# Reviewing a minibinder against a Planctomycetota carboxypeptidase regulatory-like domain

A lysine stands on one strand of this site, with an arginine beside it and glutamates on the strands nearby. The target is a carboxypeptidase regulatory-like domain-containing protein from Planctomycetota, and the binder is a 74-residue minibinder. All structures and binding effects described here are model predictions, with no laboratory measurement behind them.

Target sequence: MPSDFRTGLLSLLCLAAFAGCSGGMPIPRTVPVKGSVTSKGKPAPGMRVKFHPQFDIGAVKLIPYGETGAEGTFTLNTGQIGNGAPVGDYIVTIEKPRASSDAGGLEIEVDDLKGKYSDPAKSQFKVTLQSGENVLPPFDI

Starting binder: QYLEYYKKYGYLKLSDGRKLKLVDIEQLDKDIYRLDIDDDGERKSITAKFKGYDEDKDYPIFEQNGRPLILIPQ

Co-folded model of the target and the binder:
């Protein structure tokens, strides 16, 4: 009783009970974004980038993201493929996901960069997106 | 948020019985979460569907490919 009661008292359960939001999320206005990732000056394919808003992005807390292709380039998705991201300031994180399975058949993903660029509180990458074209300098890791 | 508590004080109990320290939770979509665990010093990410709470202990239950994954407190 006491341990289960304390777990229930965290009140996070009450927030989950009120999280029955609509299935139709409004998409914020976005601007196109092109970028790239390099490693030691060479294109870095297979990277996942996330643009963590440093502003209130709206009622739906979407994280713009992209994945680098063979040339190390990416575009951003914010609720839609290829639509870019809202104007504003961002902290950018980078990971290199690799899919795997453990011995029990659990599907997992590991970051081949070992978390070096995945913590927004420690990220060196800051970006301001503006109206119009956003062609970013490479993120060199 | 209730799930944020488990980032600091929680473990993910796997279907094979292992209990691994939870290090992050990220919601990807309605009921779809990325769960980051520490497995012997290696950080691993698991994408799973949130299924609700255990009736007795109120522990969050997730599922991947029909296998339960349960968040338990320290």
């Amino acid at each position: 009783m006491p341990s289960d009661f304390r777990t229930g008292l965290l009140s996070l359960l009450c927030l989950a009970a009120f999280a029955g939001c609509s299935g139709g999320m409004p998409i914020p206005r976005t601007v196109p974004v092109k970028g790239s990732v390099t490693s030691k000056g060479k294109p870095a394919p297979g990277m996942r980038v996330k643009f963590h808003p440093q502003f209130d992005i709206g009622a739906v807390k979407l994280i713009p993201y992209g994945e680098t292709g063979a040339e190390g380039t990416f575009t951003l998705n914010t609720g839609q493929i290829g639509n870019g991201a809202p104007v504003g300031d961002y902290i950018v994180t980078i990971e290199k996901p690799r899919a795997s399975s453990d011995a029990g058949g659990l599907e997992i993903e590991v970051d081949d960069l070992k978390g070096k660029y995945s913590d927004p509180a420690k990220s060196q990458f800051k970006v301001t997106l503006q109206s119009g074209e956003n062609v970013l300098p490479p993120f060199d890791i | 948020q209730y799930l944020e508590y488990y980032k600091k004080y929680g473990y993910l109990k796997l279907s094979d019985g292992r209990k691994l320290k939870l290090v992050d939770i990220e919601q990807l979509d309605k009921d779809i979460y990325r769960l980051d665990i520490d497995d012997d010093g290696e950080r691993k990410s698991i994408t799973a569907k949130f299924k609700g709470y255990d009736e007795d202990k109120d522990y969050p239950i997730f599922e991947q490919n029909g296998r339960p994954l349960i968040l338990i407190p320290q």

That lysine is target K50, which begins in a salt bridge with binder E26. Binder R34 lies near the like charges of target R48 and K50 while pairing with target E95 and E109.

The target also offers a strand edge. Binder S45 hydrogen-bonds backbone to backbone with its E109, and binder Q64 and N65 bond to its E107. Binder L14, I46 and L69 gather around target L106, K44 rests on target I108, and R18 forms a salt bridge with target D102.

Each candidate is made from the running best and ranked against it.

## Q1L+R18D

Q1L+R18D ranks far worse, and the starting design stays the running best. The model cannot place this candidate with confidence. Binder Q1, in a loop, has no steady target contact, whereas R18 on strand 2 pairs with target D102. Turning that attraction into repulsion is the likelier cause, though neither mutation is tested alone.

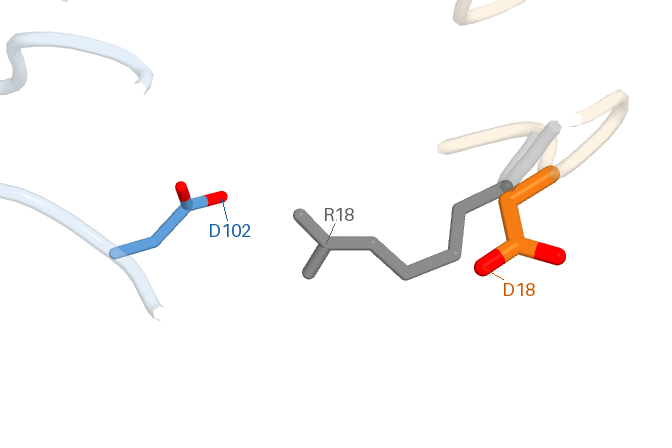
R18D near target D102, with the variant laid onto the earlier pose, the old side chain gray, the new one orange and target residues blue. Only one of the repeated predictions is pictured each time, with dashes for its possible hydrogen bonds; a bond that most other predictions lack is treated as absent in the text.

## D36Y

D36Y ranks better and becomes the running best. On binder strand 3, the aspartate makes no lasting contact, while the longer tyrosine reaches target K50 with a hydrogen bond. The pose shifts: binder Q27 settles against target M25 and L62, and binder L28 against target Y65, although R34 loses its salt bridge to target E95. The gain may come from both the new bond and the broader packing.

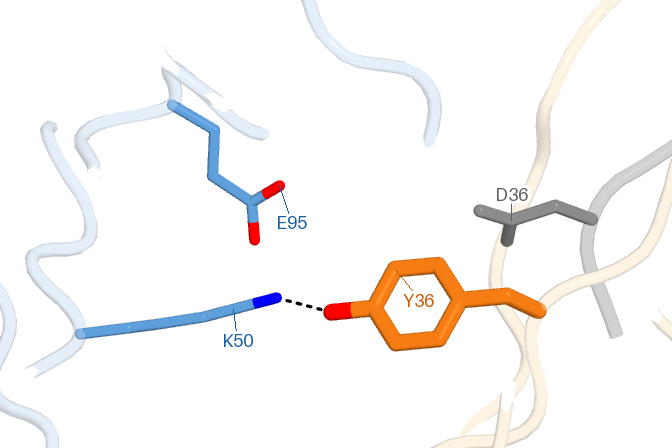
D36Y with target K50 and E95.

## Y36S

Y36S ranks worse, so the tyrosine stays. Serine keeps a hydroxyl but seems too short to deliver it to target K50, and it finds no steady partner. As the pose moves, binder S45 also loses a hydrogen bond to target E109.

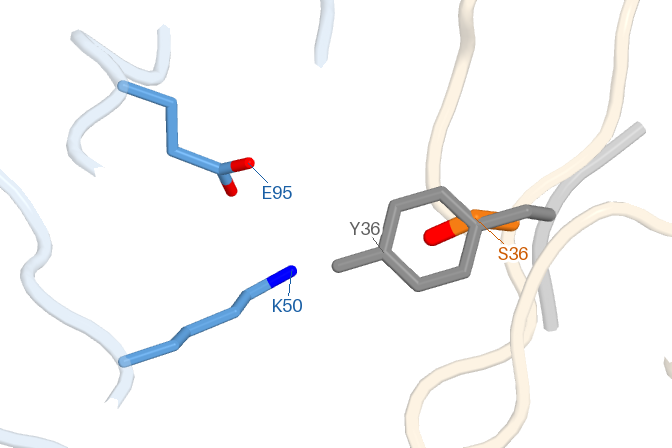
Y36S beside target K50 and E95.

## Y36K

Lysine at the same position, Y36K, also ranks worse. It replaces the hydrogen bond to target K50 with a nearby positive charge, which probably repels it. The binder shifts, and its Q27 and L28 give up their packing on target M25, L62 and Y65.

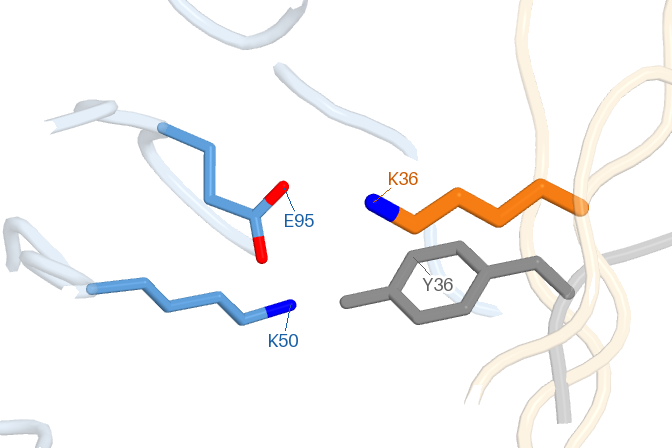
Y36K near target K50 and E95.

## R34I

R34I ranks worse and is dropped. Binder R34, on strand 3, looks uncomfortable near target R48 and K50, but it also packs against R48. Isoleucine removes the like charge and only grazes R48 in a shifted pose. The long side chain's contact may be worth more than the repulsion costs.

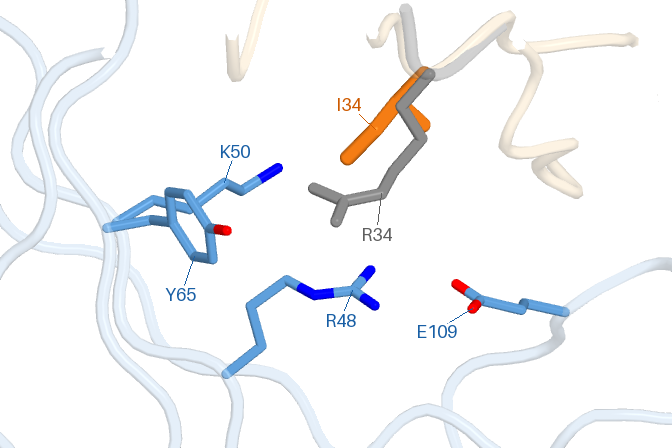
R34I among target R48, K50, Y65 and E109.

## K44I

With K44I, the candidate ranks worse. The lysine on binder strand 4 lies across target I108 and V110, a reminder that its carbon chain can serve as a nonpolar surface. The shorter, branched isoleucine reaches only I108. In the shifted pose, binder R34 gains a salt bridge to target E109, while Q27 leaves target L62.

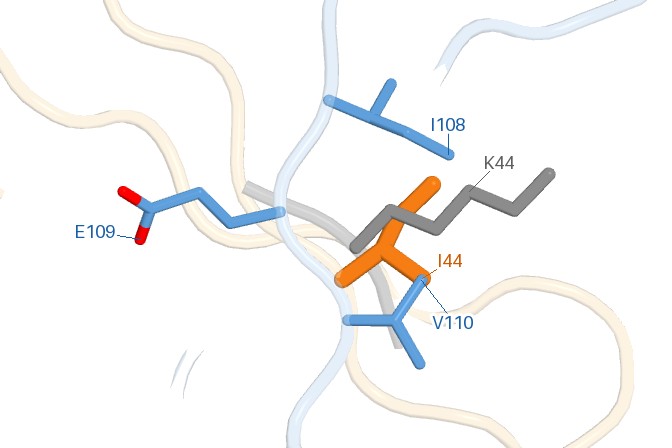
K44I against target I108, E109 and V110.

## Q64R

Q64R ranks far worse. The glutamine on binder strand 5 packs against target E107 and hydrogen-bonds to its backbone. Arginine trades both for a salt bridge to the same residue, and the pose moves. A backbone bond constrains geometry closely, so it may position the binder better than an exposed charge pair can.

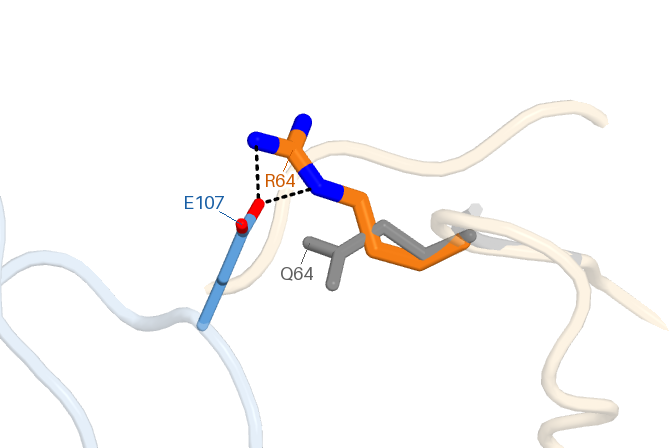
Q64R at target E107, with the old binder laid onto the new pose.

## K44H

K44H ranks worse, leaving lysine in place. Histidine still touches both target I108 and V110, though the pose shifts. The contacts do not explain the drop, and they show that reaching both residues is not enough.

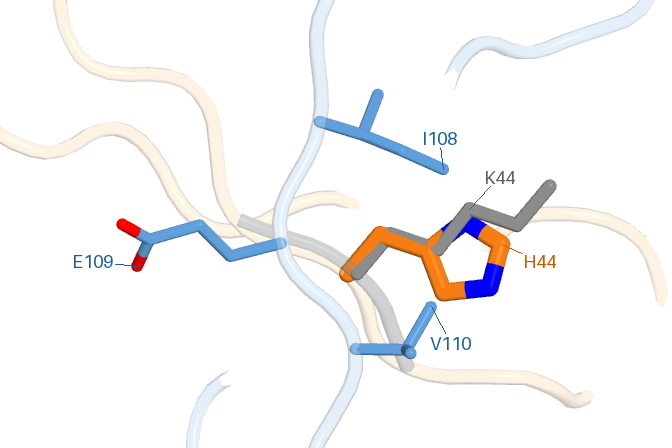
K44H alongside target I108, E109 and V110.

## Q27D+L69D

The pair Q27D+L69D ranks far worse. Binder Q27 on strand 2 loses its packing on target M25 and L62, and L69 on strand 6 loses its light touch on target L106. Neither aspartate finds a steady partner. The pose shifts, and binder E26, L28 and R34 lose packing too. Acids plausibly suit these nonpolar surroundings poorly, but their separate effects are unknown.

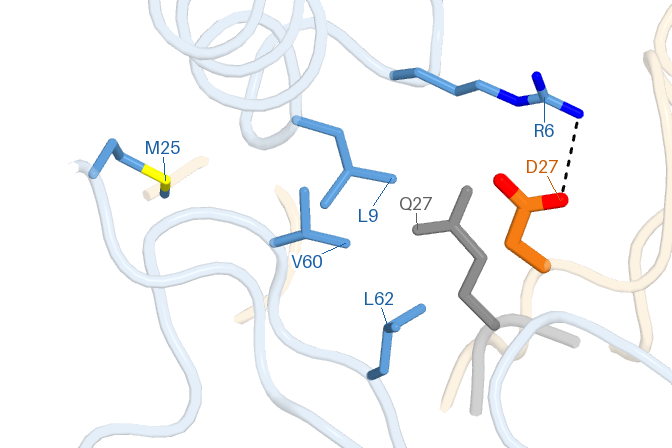
Q27D with target R6, L9, M25, V60 and L62.

## R34F+Y36F

R34F+Y36F ranks about level with the running best and is not adopted. The binder takes a different pose, in which F34 has no steady contact in place of the arginine's packing on target R48. F36, lacking the hydroxyl that bonds to target K50, rests on target I108 instead. The tie therefore says little about either phenylalanine in the earlier pose.

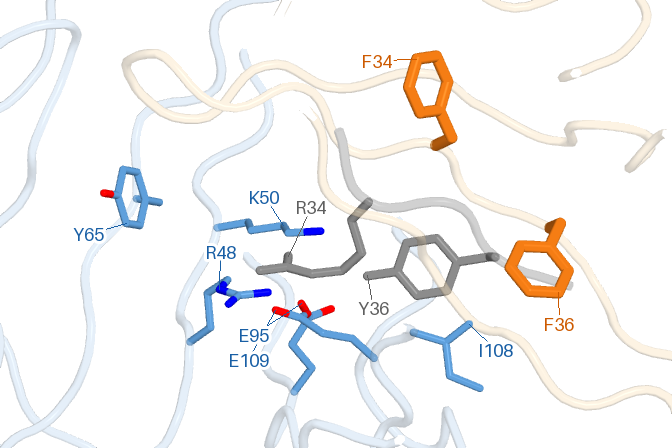
R34F+Y36F with target R48, K50, Y65, E95, I108 and E109.

## E26K

E26K ranks far worse. The glutamate on binder strand 2 packs against target K50 and forms a salt bridge with it, whereas the lysine variant yields no reliable pose. Placing another positive charge beside K50 is a plausible cause.

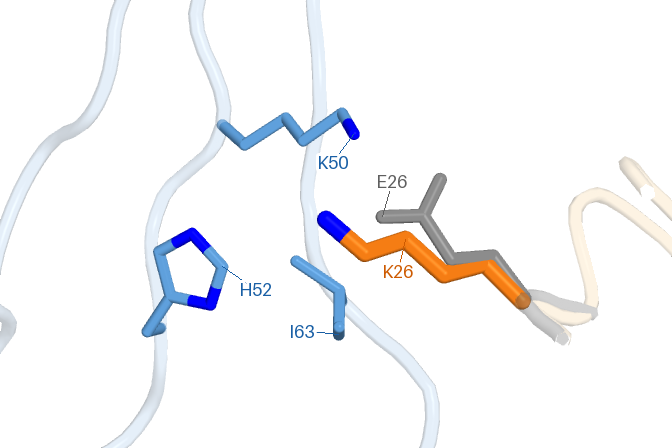
E26K near target K50, H52 and I63, with the variant laid onto the earlier pose.

## Q64K

Q64K ranks worse. Lysine packs on target L106 and E107 and forms a salt bridge with E107, but like arginine it gives up the glutamine's backbone hydrogen bond. The pose shifts, costing binder N65 its bond to E107 and binder Q27 its contact with target M25. Both basic replacements suggest that the neutral amide fits this strand edge better.

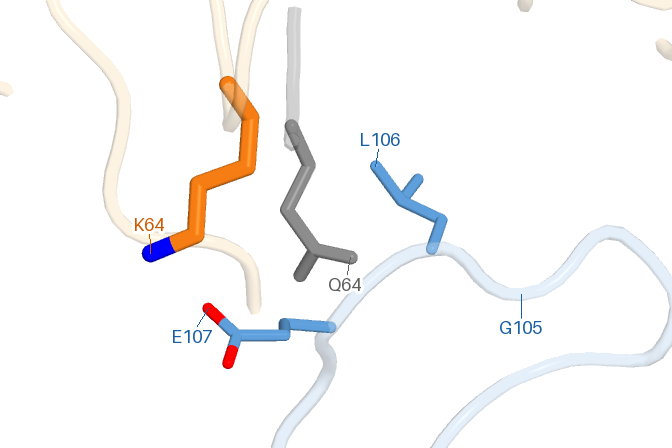
Q64K beside target G105, L106 and E107.

## Y36P

Y36P ranks worse. Proline cannot bond to target K50 and makes no steady contact; it also lacks the backbone NH that strands use for pairing. In the shifted pose, binder Q27 parts from target L62 and K44 from target V110.

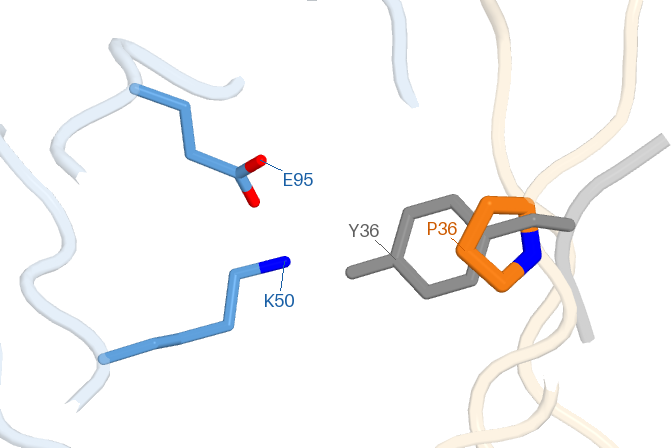
Y36P near target K50 and E95.

## R34Y

R34Y ranks worse, so arginine is kept. Tyrosine removes the like charge, hydrogen-bonds to target R48 and E109, and packs on R48 and K50. Binder D24 gains a salt bridge to target K61, and Q27 gains backbone bonds to target K61 and I63. Against all this, binder S45 loses a hydrogen bond to E109. The contacts offer no clear reason for the result.

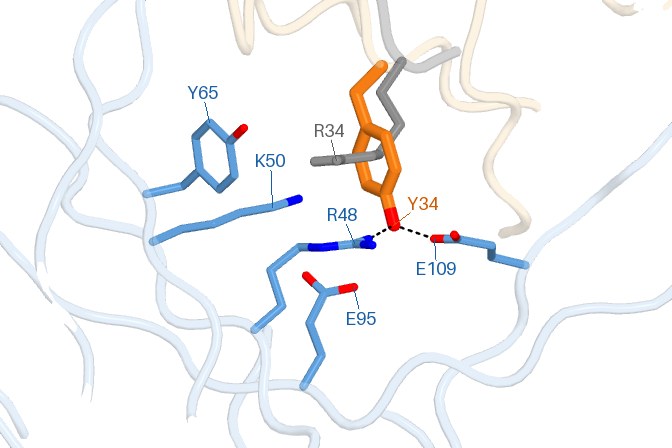
R34Y among target R48, K50, Y65, E95 and E109.

## E42M

E42M leaves the ranking essentially unchanged and is not carried forward. Glutamate and methionine alike only brush target V110 from binder strand 4. Binder Q27 loses its packing on target L62, and K44 on V110, at no evident cost, which suggests that neither contact is decisive.

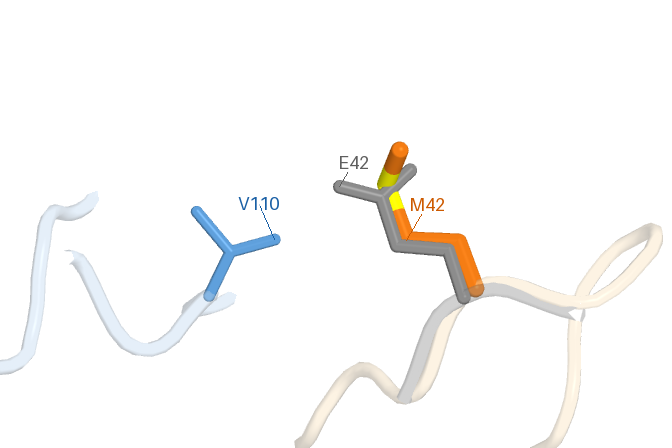
E42M next to target V110.

## E26Q

E26Q ranks better and joins D36Y in the running best. Binder residue 26 gives up its salt bridge and packing with target K50. As glutamine, it hydrogen-bonds to the backbone of target I63 and packs on I63 and Y65.

Its neighbors engage as well. Binder Q27 leaves target L62, bonds backbone to backbone with target K61 and packs on target G79, while L28 gains a backbone bond to target Y65. An amide can donate hydrogen bonds where a carboxylate cannot, which may help strand 2 settle along this stretch. The result also suggests that E26K suffers from more than the missing salt bridge.

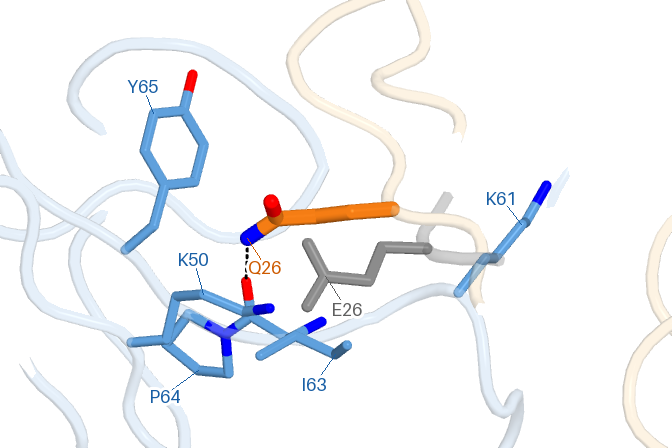
E26Q with target K50, K61, I63, P64 and Y65.

## Y6P+P68E

Y6P+P68E ranks better, and both mutations enter the running best. In a binder loop, Y6 packs on target V60, which the proline only skims. Position 68 on strand 6 has no steady target contact before or after, and binder R67 loses its bond to the backbone of target G105.

These contacts do not account for the gain. Moving proline out of a strand and into a loop could suit the binder's own fold, but neither mutation can be credited alone.

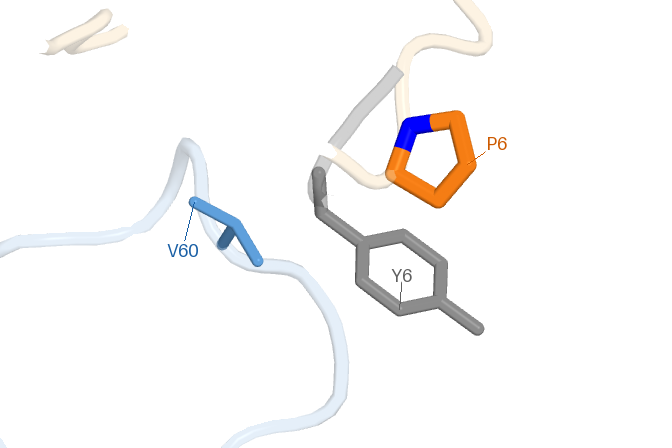
Y6P beside target V60.

## Y2F+S45H

Y2F+S45H ranks far worse, and the model finds no dependable pose. Binder Y2, in a loop, packs on target G24 and M25, and phenylalanine removes only its hydroxyl. S45 on strand 4 holds target E109 through backbone pairing and a further hydrogen bond. A bulky histidine crowding that junction is the more obvious suspect, though the pair leaves this unresolved.

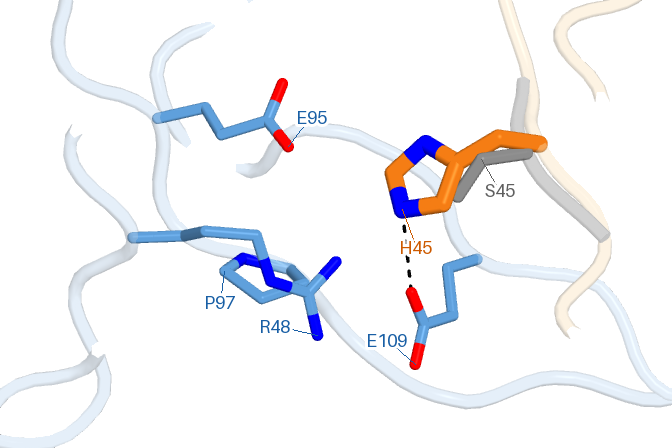
S45H with target R48, E95, P97 and E109.

## L28S

L28S ranks worse and is dropped. Serine on binder strand 2 keeps both the backbone bond and some packing with target Y65, but the surroundings change. Binder Q26 loses its bond to target I63 and its packing on Y65, bonding to target K50 instead. Binder L3 loses a backbone bond to target K61. Leucine's bulk may help hold this region in place.

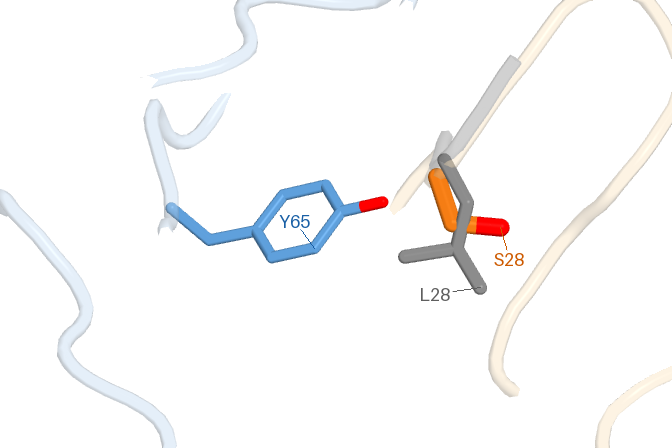
L28S against target Y65.

## The final design

The best design overall carries Y6P+E26Q+D36Y+P68E. It ranks far better than the start, and its predicted interface is confident.

Final binder: QYLEYPKKYGYLKLSDGRKLKLVDIQQLDKDIYRLYIDDDGERKSITAKFKGYDEDKDYPIFEQNGRELILIPQ

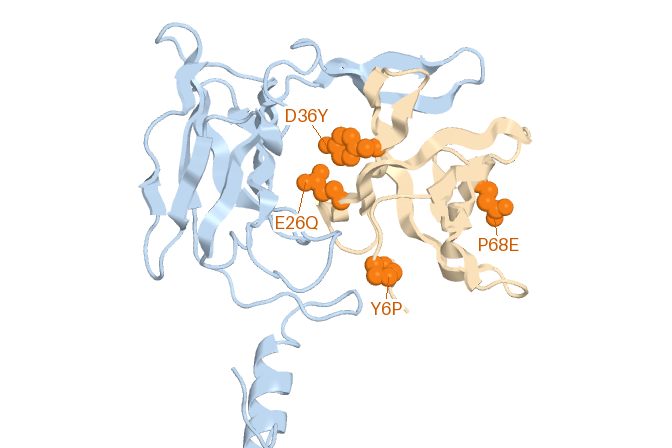
The final complex, with the target pale blue, the binder pale orange and the side chains that differ from the start shown as orange spheres.

## What the predictions favor

At target K50, the predictions favor a long, neutral hydrogen-bond partner. Binder Y36 packs on it and, in the final design, bonds to both K50 and target E95. Serine, proline and aspartate make no steady contact from that position, and lysine at either 26 or 36 is disfavored. Binder R34 is worth keeping despite its charge: it packs on target R48 and ends up paired with target E67 and E109.

Along target K61 to Y65, the predictions favor backbone hydrogen bonds supported by packing. Binder Q26 supplies an amide to target I63, Q27 pairs with target K61, and L28 brings a nonpolar side chain to target Y65. Binder Y2, L3, I25, D29 and Y33 extend this surface in the final model, though none is tested alone.

At the edge from target L106 to V110, the favored arrangement has binder L14 and I46 on L106, lysine at 44 over I108 and V110, and the small S45 paired with E109. Glutamine at 64 is preferred to either basic residue tried opposite E107. Binder R18 keeps its salt bridge to target D102.

Acids at binder positions 18, 27 and 69 and bulk at 45 are best treated with caution, although that evidence comes only from paired mutations. Above all, avoid choosing a mutation just because it adds a salt bridge. Against this target, the predictions favor neutral amides that bond to the backbone at both 26 and 64, even where a charge pair is available.